# A nanobody against a rhizobial DUF982 protein

We began with a nanobody of 120 residues, modelled against two helices of a DUF982 domain-containing protein from the Rhizobium/Agrobacterium group.

The target sequence: MESGTNGSNFNLIGWRSSNVTSSIKRVFRPLRFDREGNGCIFIGSVEDAIEFVADSWPVRAGEAYENALQACIDGINDRISPNAVRQILYSSATAAGLHVSE

The starting nanobody: DVQLVESGGGLVQAGGSLGLSCAASGTISDDYLWGWYRQAPGKQREMVATSLRGDIKIYADSAKGRFTISRDNAKNTVYLQMNSLKPEDTAVYYCNYLNRSPDHSSANYWGQGTQVTVSS

The predicted pose of the binder on its target:
Amino acid sequence: MESGTNGSNFNLIGWRSSNVTSSIKRVFRPLRFDREGNGCIFIGSVEDAIEFVADSWPVRAGEAYENALQACIDGINDRISPNAVRQILYSSATAAGLHVSE
Amino acid sequence: DVQLVESGGGLVQAGGSLGLSCAASGTISDDYLWGWYRQAPGKQREMVATSLRGDIKIYADSAKGRFTISRDNAKNTVYLQMNSLKPEDTAVYYCNYLNRSPDHSSANYWGQGTQVTVSS
């Protein structure tokens, strides 16, 4: 018979480490990105932003690209807020020549 | 329900090389970011290298050209090859796995860390 919260984390959720599933997405007020010939896309979370920067940046090199990726990583690790990620994403996308609007 | 086990840390002389590995227990089916962070005494934990879905690799400036991240999905293992090591690379290195569930939430999993010490 188990005795409560011990080291047997497979049967009991007694701590918040590897067994905690976060239902909170790191949301921010969406940014709209217009794509040549592909309509527009809305990015409203840090998690979606990482995928967008990794998959859709016009040149996957250079300062703007690396700043955008680093900001997203910092946001995932809760070093900066989702809104701070949004601000850096906006300025980096503008510097990279993307058509981004609020 | 992912547990991460790092190995490969140790003492190495400056200029040397060291390979870290991080094996994940359980199924890695919807991975997102999997990589390496480090924390030196008195400093904040910082990203060293990570990869998105095993494809896009992201390196800190301090690691570029010297460190290489790689992944073997069949073995549920991510590696960090560290070359040209410097004393400032001395830190505890942590494996980090971030999944992304279908509801778009995420959960961070951290290993216990492995000490890397680079002596002159």

Numbering runs sequentially along each chain, without an antibody scheme. Every structure and every change in binding came from computer prediction, and none was measured at the bench.

On one helix, the binder's R53 and R100 formed salt bridges with the target's acidic patch of D48, E51 and D55, while Y32, L52 and I56 lay against the target's I50, A54 and their neighbours. On the other, the binder's L33, I58 and L98 covered the target's L69, I73 and I76, and framework residue Y37 hydrogen-bonded to the target's N77. Each trial altered the working design, meaning the best one up to that point.

## The acidic helix and its neighbour

Trial 1 made R100N+H104E in CDR3, and the predicted outcome was a less stable complex. The binder's R100 had paired with the target's D48 and E51, and H104 had grazed K25, E47 and D48. The variant had no reliable docked position. Removing a positive charge and adding a negative one beside an acidic patch plausibly did the harm, though the two effects could not be separated.

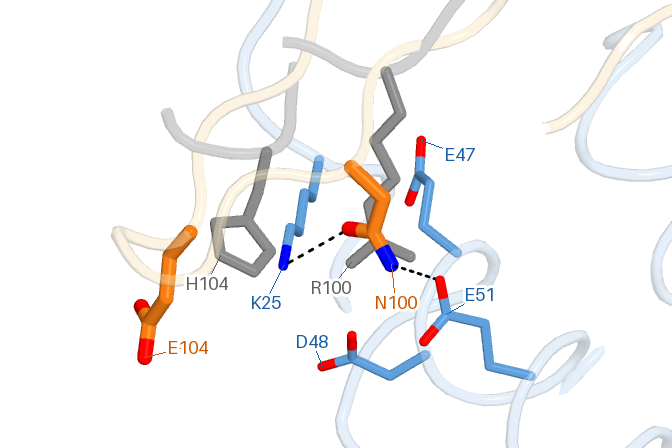
R100N+H104E near the target's K25, E47, D48 and E51, with old side chains gray, new ones orange and target residues blue. Only one of the repeated predictions is pictured each time, with dashes for its possible hydrogen bonds; the discussion ignores those that don't recur across predictions.

In trial 2, with L52F+H104G, predicted affinity rose above that of the working design. In CDR2, leucine had reached only the target's I50, whereas phenylalanine spread across I50, E51 and A54. Glycine in CDR3 just brushed the target's K25. The pose shifted, bringing the binder's R100 close to that like-charged lysine. The broader ring may have helped, but neither change was tried alone. Both were carried forward.

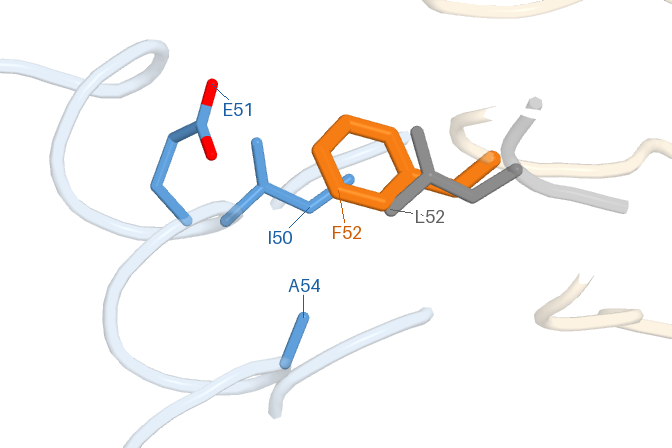
L52F beside the target's I50, E51 and A54.

Trial 3 set T50Y against the working design, and the predicted advantage went to the variant. This CDR2 threonine had hardly reached the target's I73. Tyrosine packed against it and hydrogen-bonded to the target's N77, suggesting that a long ring with a polar tip suited this mixed surface. As the pose adjusted, the binder's Y37 switched its hydrogen bond from N77 to D74, and its M47 settled against Q70. Y50 joined the working design.

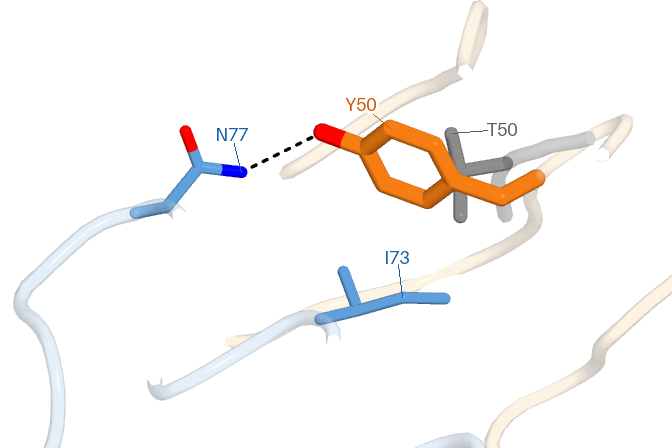
T50Y beside the target's I73 and N77.

## Along L69, Q70 and I73

Trial 4 introduced I58H in CDR2, which was predicted to destabilize the complex greatly. Isoleucine had rested on the target's L69, Q70 and I73. Histidine exchanged that packing for a hydrogen bond to Q70, and the binder's M47 lost its contact there. A polar ring was probably a poor cover for this largely hydrophobic spot.

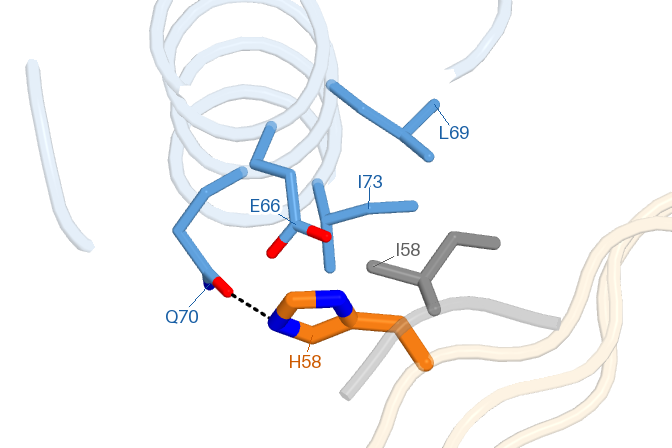
I58H among the target's E66, L69, Q70 and I73.

In trial 5, the I56V+I58H variant's computed affinity sank far below the working design's. The shorter CDR2 valine met the target's L69 in place of A54, and histidine again engaged Q70 without covering I73. The binder's R53 also lost its salt bridge to E51. Histidine alone had already been costly, so valine's share was unclear.

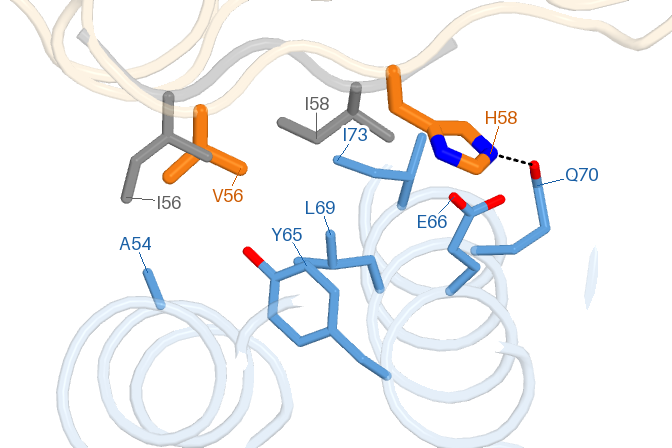
I56V+I58H near the target's A54, L69, Q70 and I73.

Trial 6 compared L33Y+Y50I with the working design, and predicted binding favored the working design. The pair in effect moved a tyrosine from CDR2 to CDR1. The binder's Y33 took over the hydrogen bond to the target's N77, and both new residues packed on I73. However, position 33 no longer covered the target's I50, and the bond from Y37 to the target's D74 disappeared. Supplying similar groups from different positions apparently was not equivalent.

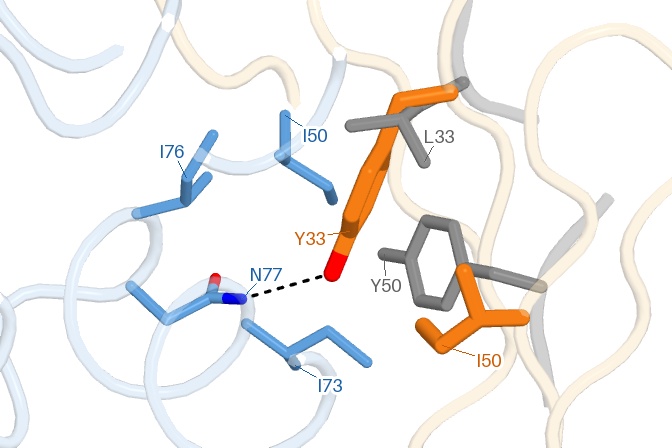
L33Y+Y50I near the target's I50, I73, I76 and N77.

## N77 and the edges of the interface

Trial 7 made N96R at the base of CDR3, and the modelled outcome was a far less stable complex. The binder's asparagine had hydrogen-bonded to the target's N77. With arginine, the nanobody could not be placed with confidence. A long, charged side chain probably did not fit where a compact amide had served.

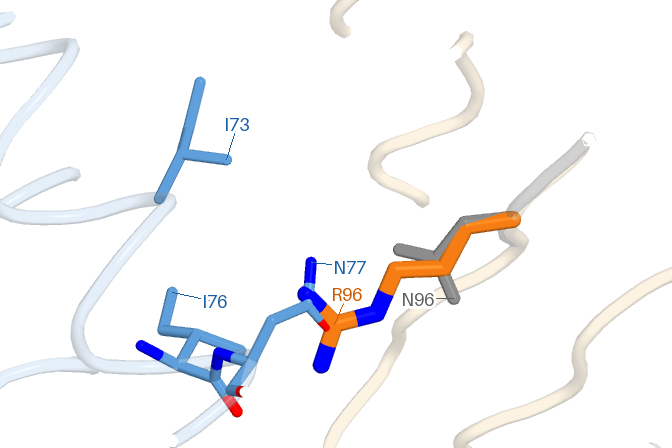
N96R laid onto the earlier design's pose, near the target's I73, I76 and N77.

In trial 8, with I56V+Y59E in CDR2, predicted affinity fell well below that of the working design. Valine gave up the packing on the target's A54 and only skimmed Y65 and L69. The binder's Y59 had bonded to the target's Q70 through its backbone, while glutamate made no lasting contact. Since glutamate has the same backbone groups, that loss may have reflected local repositioning.

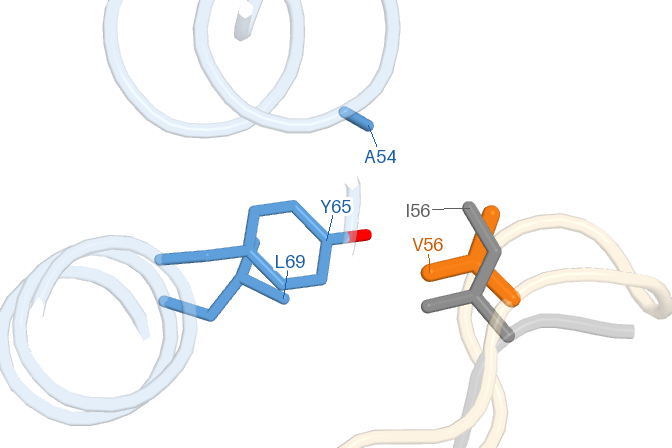
I56V near the target's A54, Y65 and L69.

Trial 9 weighed Y32L+N108Q against the working design, which kept a large predicted advantage. In CDR1, leucine packed on the target's I50 and E51, which tyrosine had by now only grazed. In CDR3, position 108 lost its hydrogen bond to the target's N77 and paired with the backbone of S22. The binder's Y50 also let go of N77, although Y37 regained it. Disturbing the bonds around N77 may have outweighed the new packing.

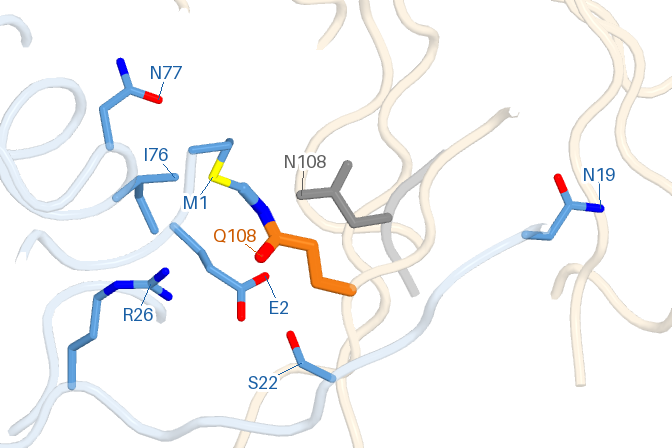
N108Q near the target's N19, S22, I76 and N77.

Trial 10 brought S105P+S106N into CDR3, with a large destabilization as the predicted outcome. The serines had lightly touched the target around S23, and neither replacement held a steady contact. The pose moved, and the binder's I58 came off the target's I73. Such light contacts hardly explained the loss, though proline may have constrained the loop unfavorably.

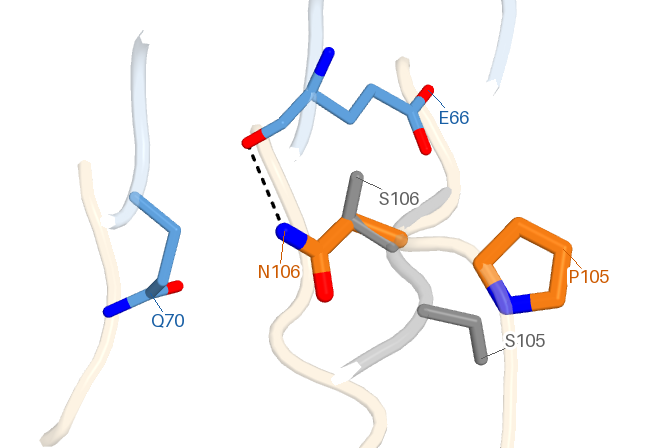
S105P+S106N with the old binder laid onto the new pose, and the target's E66 and Q70 drawn.

## The CDR2 face and the CDR3 backbone

In trial 11, the I58L+S106Q variant's predicted affinity climbed above the working design's. Leucine kept position 58 hydrophobic, holding the target's L69 and Q70 while trading I73 for E66. The binder's Q106 made a backbone-to-backbone hydrogen bond with the target's S22, and the backbone of its W110 bonded to S18. Closer pairing with this stretch of the target may have offset the loss of R100's salt bridge to D48. The credit could not be divided, and both changes were carried forward.

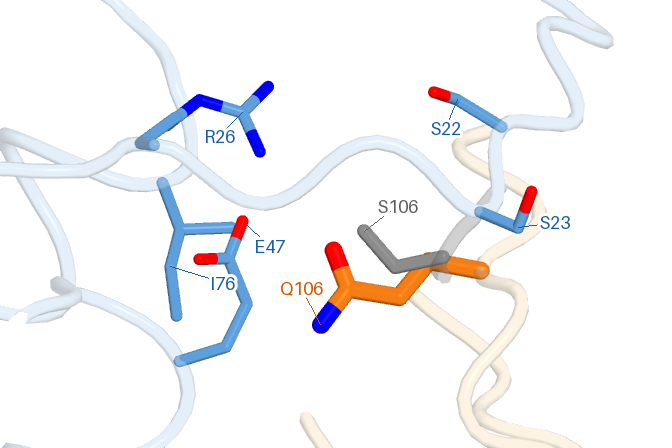
S106Q near the target's S22, S23 and R26.

Trial 12 tested L58H, and the predicted advantage lay heavily with the working design. Histidine kept leucine's contacts with the target's E66, L69 and Q70, added I73 and hydrogen-bonded to Q70. Those local contacts did not explain the result. Burying a polar ring may have been costly, and farther away the binder's R45 and W110 lost hydrogen bonds to the target's N77 and S18, respectively.

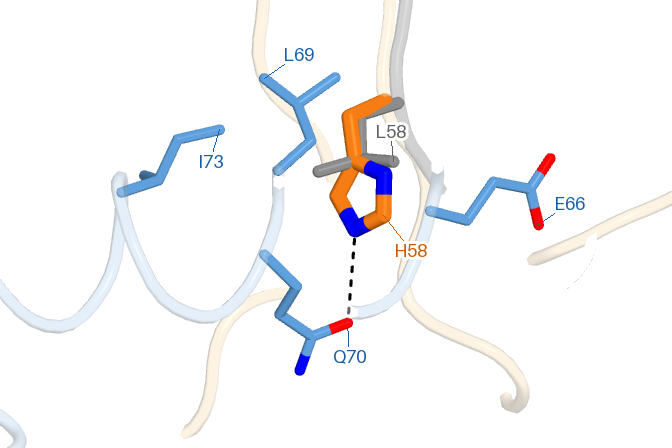
L58H among the target's E66, L69, Q70 and I73.

Trial 13 combined F52Y+N96H, and the complex was predicted to become much less stable. The binder's Y52 retained the packing on the target's I50 and A54 and added a hydrogen bond to E51. H96, though, scarcely reached the target's N77, to which asparagine had bonded. Position 96 seemed the likelier cause, given the arginine result, but the tyrosine was never tried alone.

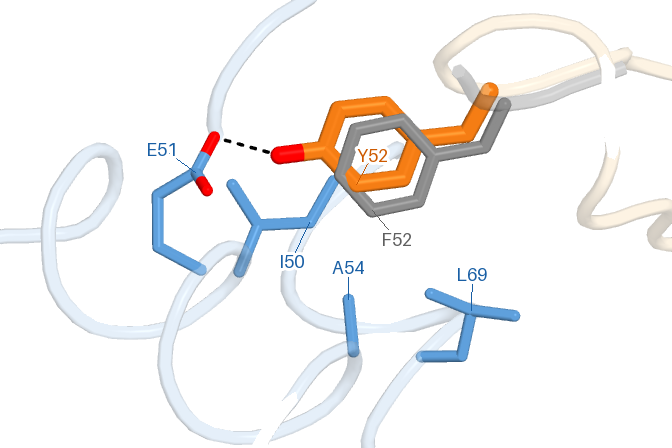
F52Y near the target's I50, E51, A54 and L69.

In trial 14, with Y50T+A107T, computed affinity dropped below that of the working design. In CDR3, threonine turned alanine's faint contact with the target's T21 into a hydrogen bond. The threonine restored in CDR2 packed on the target's I73 but made no bond to N77, and the binder's Y37 swung back from D74 to N77. This agreed with trial 3 in suggesting that the tyrosine mattered.

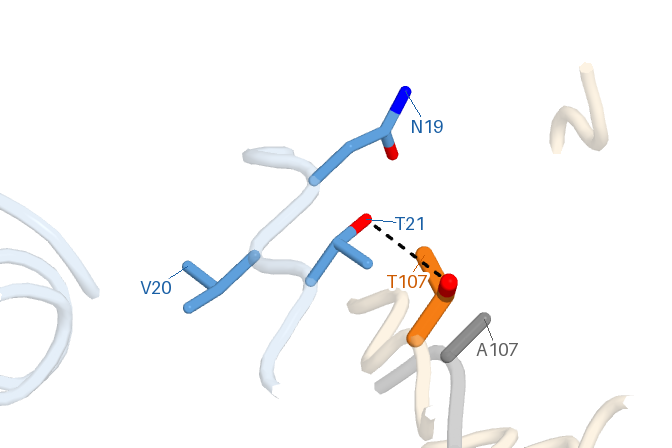
A107T beside the target's N19, V20 and T21.

## Around I76 and N77

Trial 15 set Y32R+L98F against the working design, and predicted binding strongly favored the working design. The binder's Y32 had lain loosely by the target's E47, I50 and E51, and L98 in CDR3 had packed on I76. The variant yielded no trustworthy pose. Arginine might seem suited to nearby acids, but either it or the bulkier phenylalanine could have upset the fit.

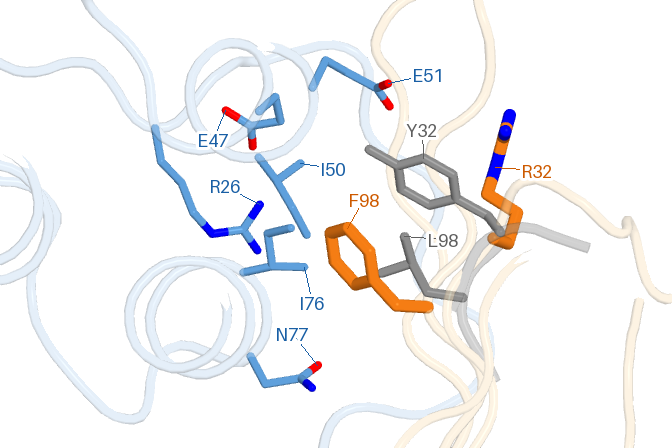
Y32R+L98F laid onto the earlier design's pose, near the target's E47, I50, E51 and I76.

Trial 16 made L58I+N96D, and the predicted outcome was a much weaker complex. Isoleucine packed on the target's L69 and I73, leaving E66 and Q70. Aspartate lost asparagine's hydrogen bond to the target's N77, and the binder's Y37 came away from D74 and N77. Earlier working designs had carried isoleucine, so suspicion fell on aspartate, which matches asparagine in size but is charged and lacks its hydrogen-bond donor.

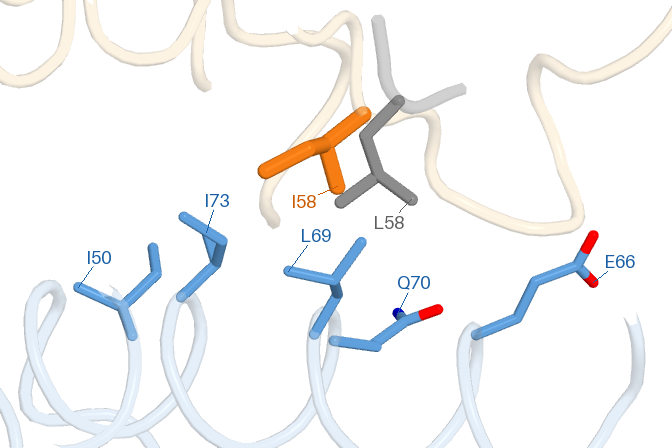
L58I among the target's E66, L69, Q70 and I73.

In trial 17, the N96A+L98F variant's expected affinity fell far below the working design's. Alanine removed the amide that had bonded to the target's N77, and phenylalanine added bulk where leucine had met I76. No dependable binding position emerged, and either change could have been responsible.

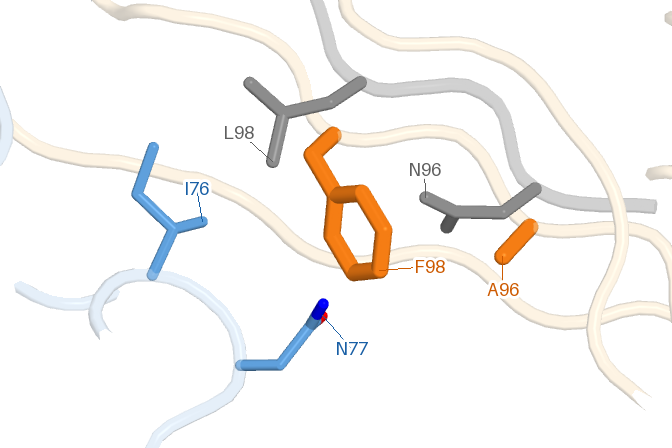
N96A+L98F near the target's I76 and N77.

## The whole interface

The best design overall came from trial 11 and carried T50Y+L52F+I58L+H104G+S106Q. Its modelled interface was confident, and it was predicted to bind far better than the start.

Its sequence: DVQLVESGGGLVQAGGSLGLSCAASGTISDDYLWGWYRQAPGKQREMVAYSFRGDIKLYADSAKGRFTISRDNAKNTVYLQMNSLKPEDTAVYYCNYLNRSPDGSQANYWGQGTQVTVSS

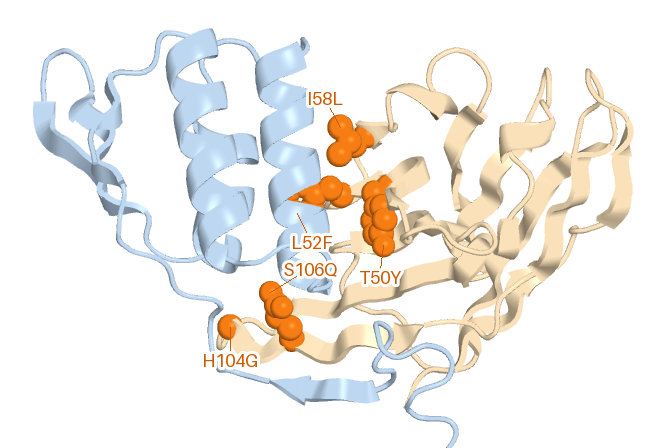
The final complex, with the target pale blue, the binder pale orange and side chains that differ from the start as orange spheres.

## What this target wants

The predictions favored hydrophobic cover on both helices, supplied by the binder's F52 on the target's I50 and A54, L33 and M47 on I73, L98 on I76, and leucine or isoleucine at 58 on L69. They also favored neutral hydrogen-bonding groups around the target's N77, from the binder's Y50, N96 and N108. Tyrosine at 50 was the one gain traced to a single change.

At the edges, the favored design kept the binder's R53 and R100 facing the acidic helix, and K64 paired with the target's E66. Its backbone from Q106 to G111 bonded along the target's R16 to S22, while framework residues R45, Y94 and W110 packed on the target's W15.

The predictions argued most clearly against histidine at binder position 58 and arginine at 96, and every other replacement of N96 also appeared in a much poorer variant. Valine at 56, phenylalanine at 98, proline at 105 and a more acidic CDR3 were disfavored only alongside other changes, so those warnings were less certain. A new hydrogen bond was no guarantee of better predicted binding, particularly when it came at the expense of existing packing or the bonds around the target's N77.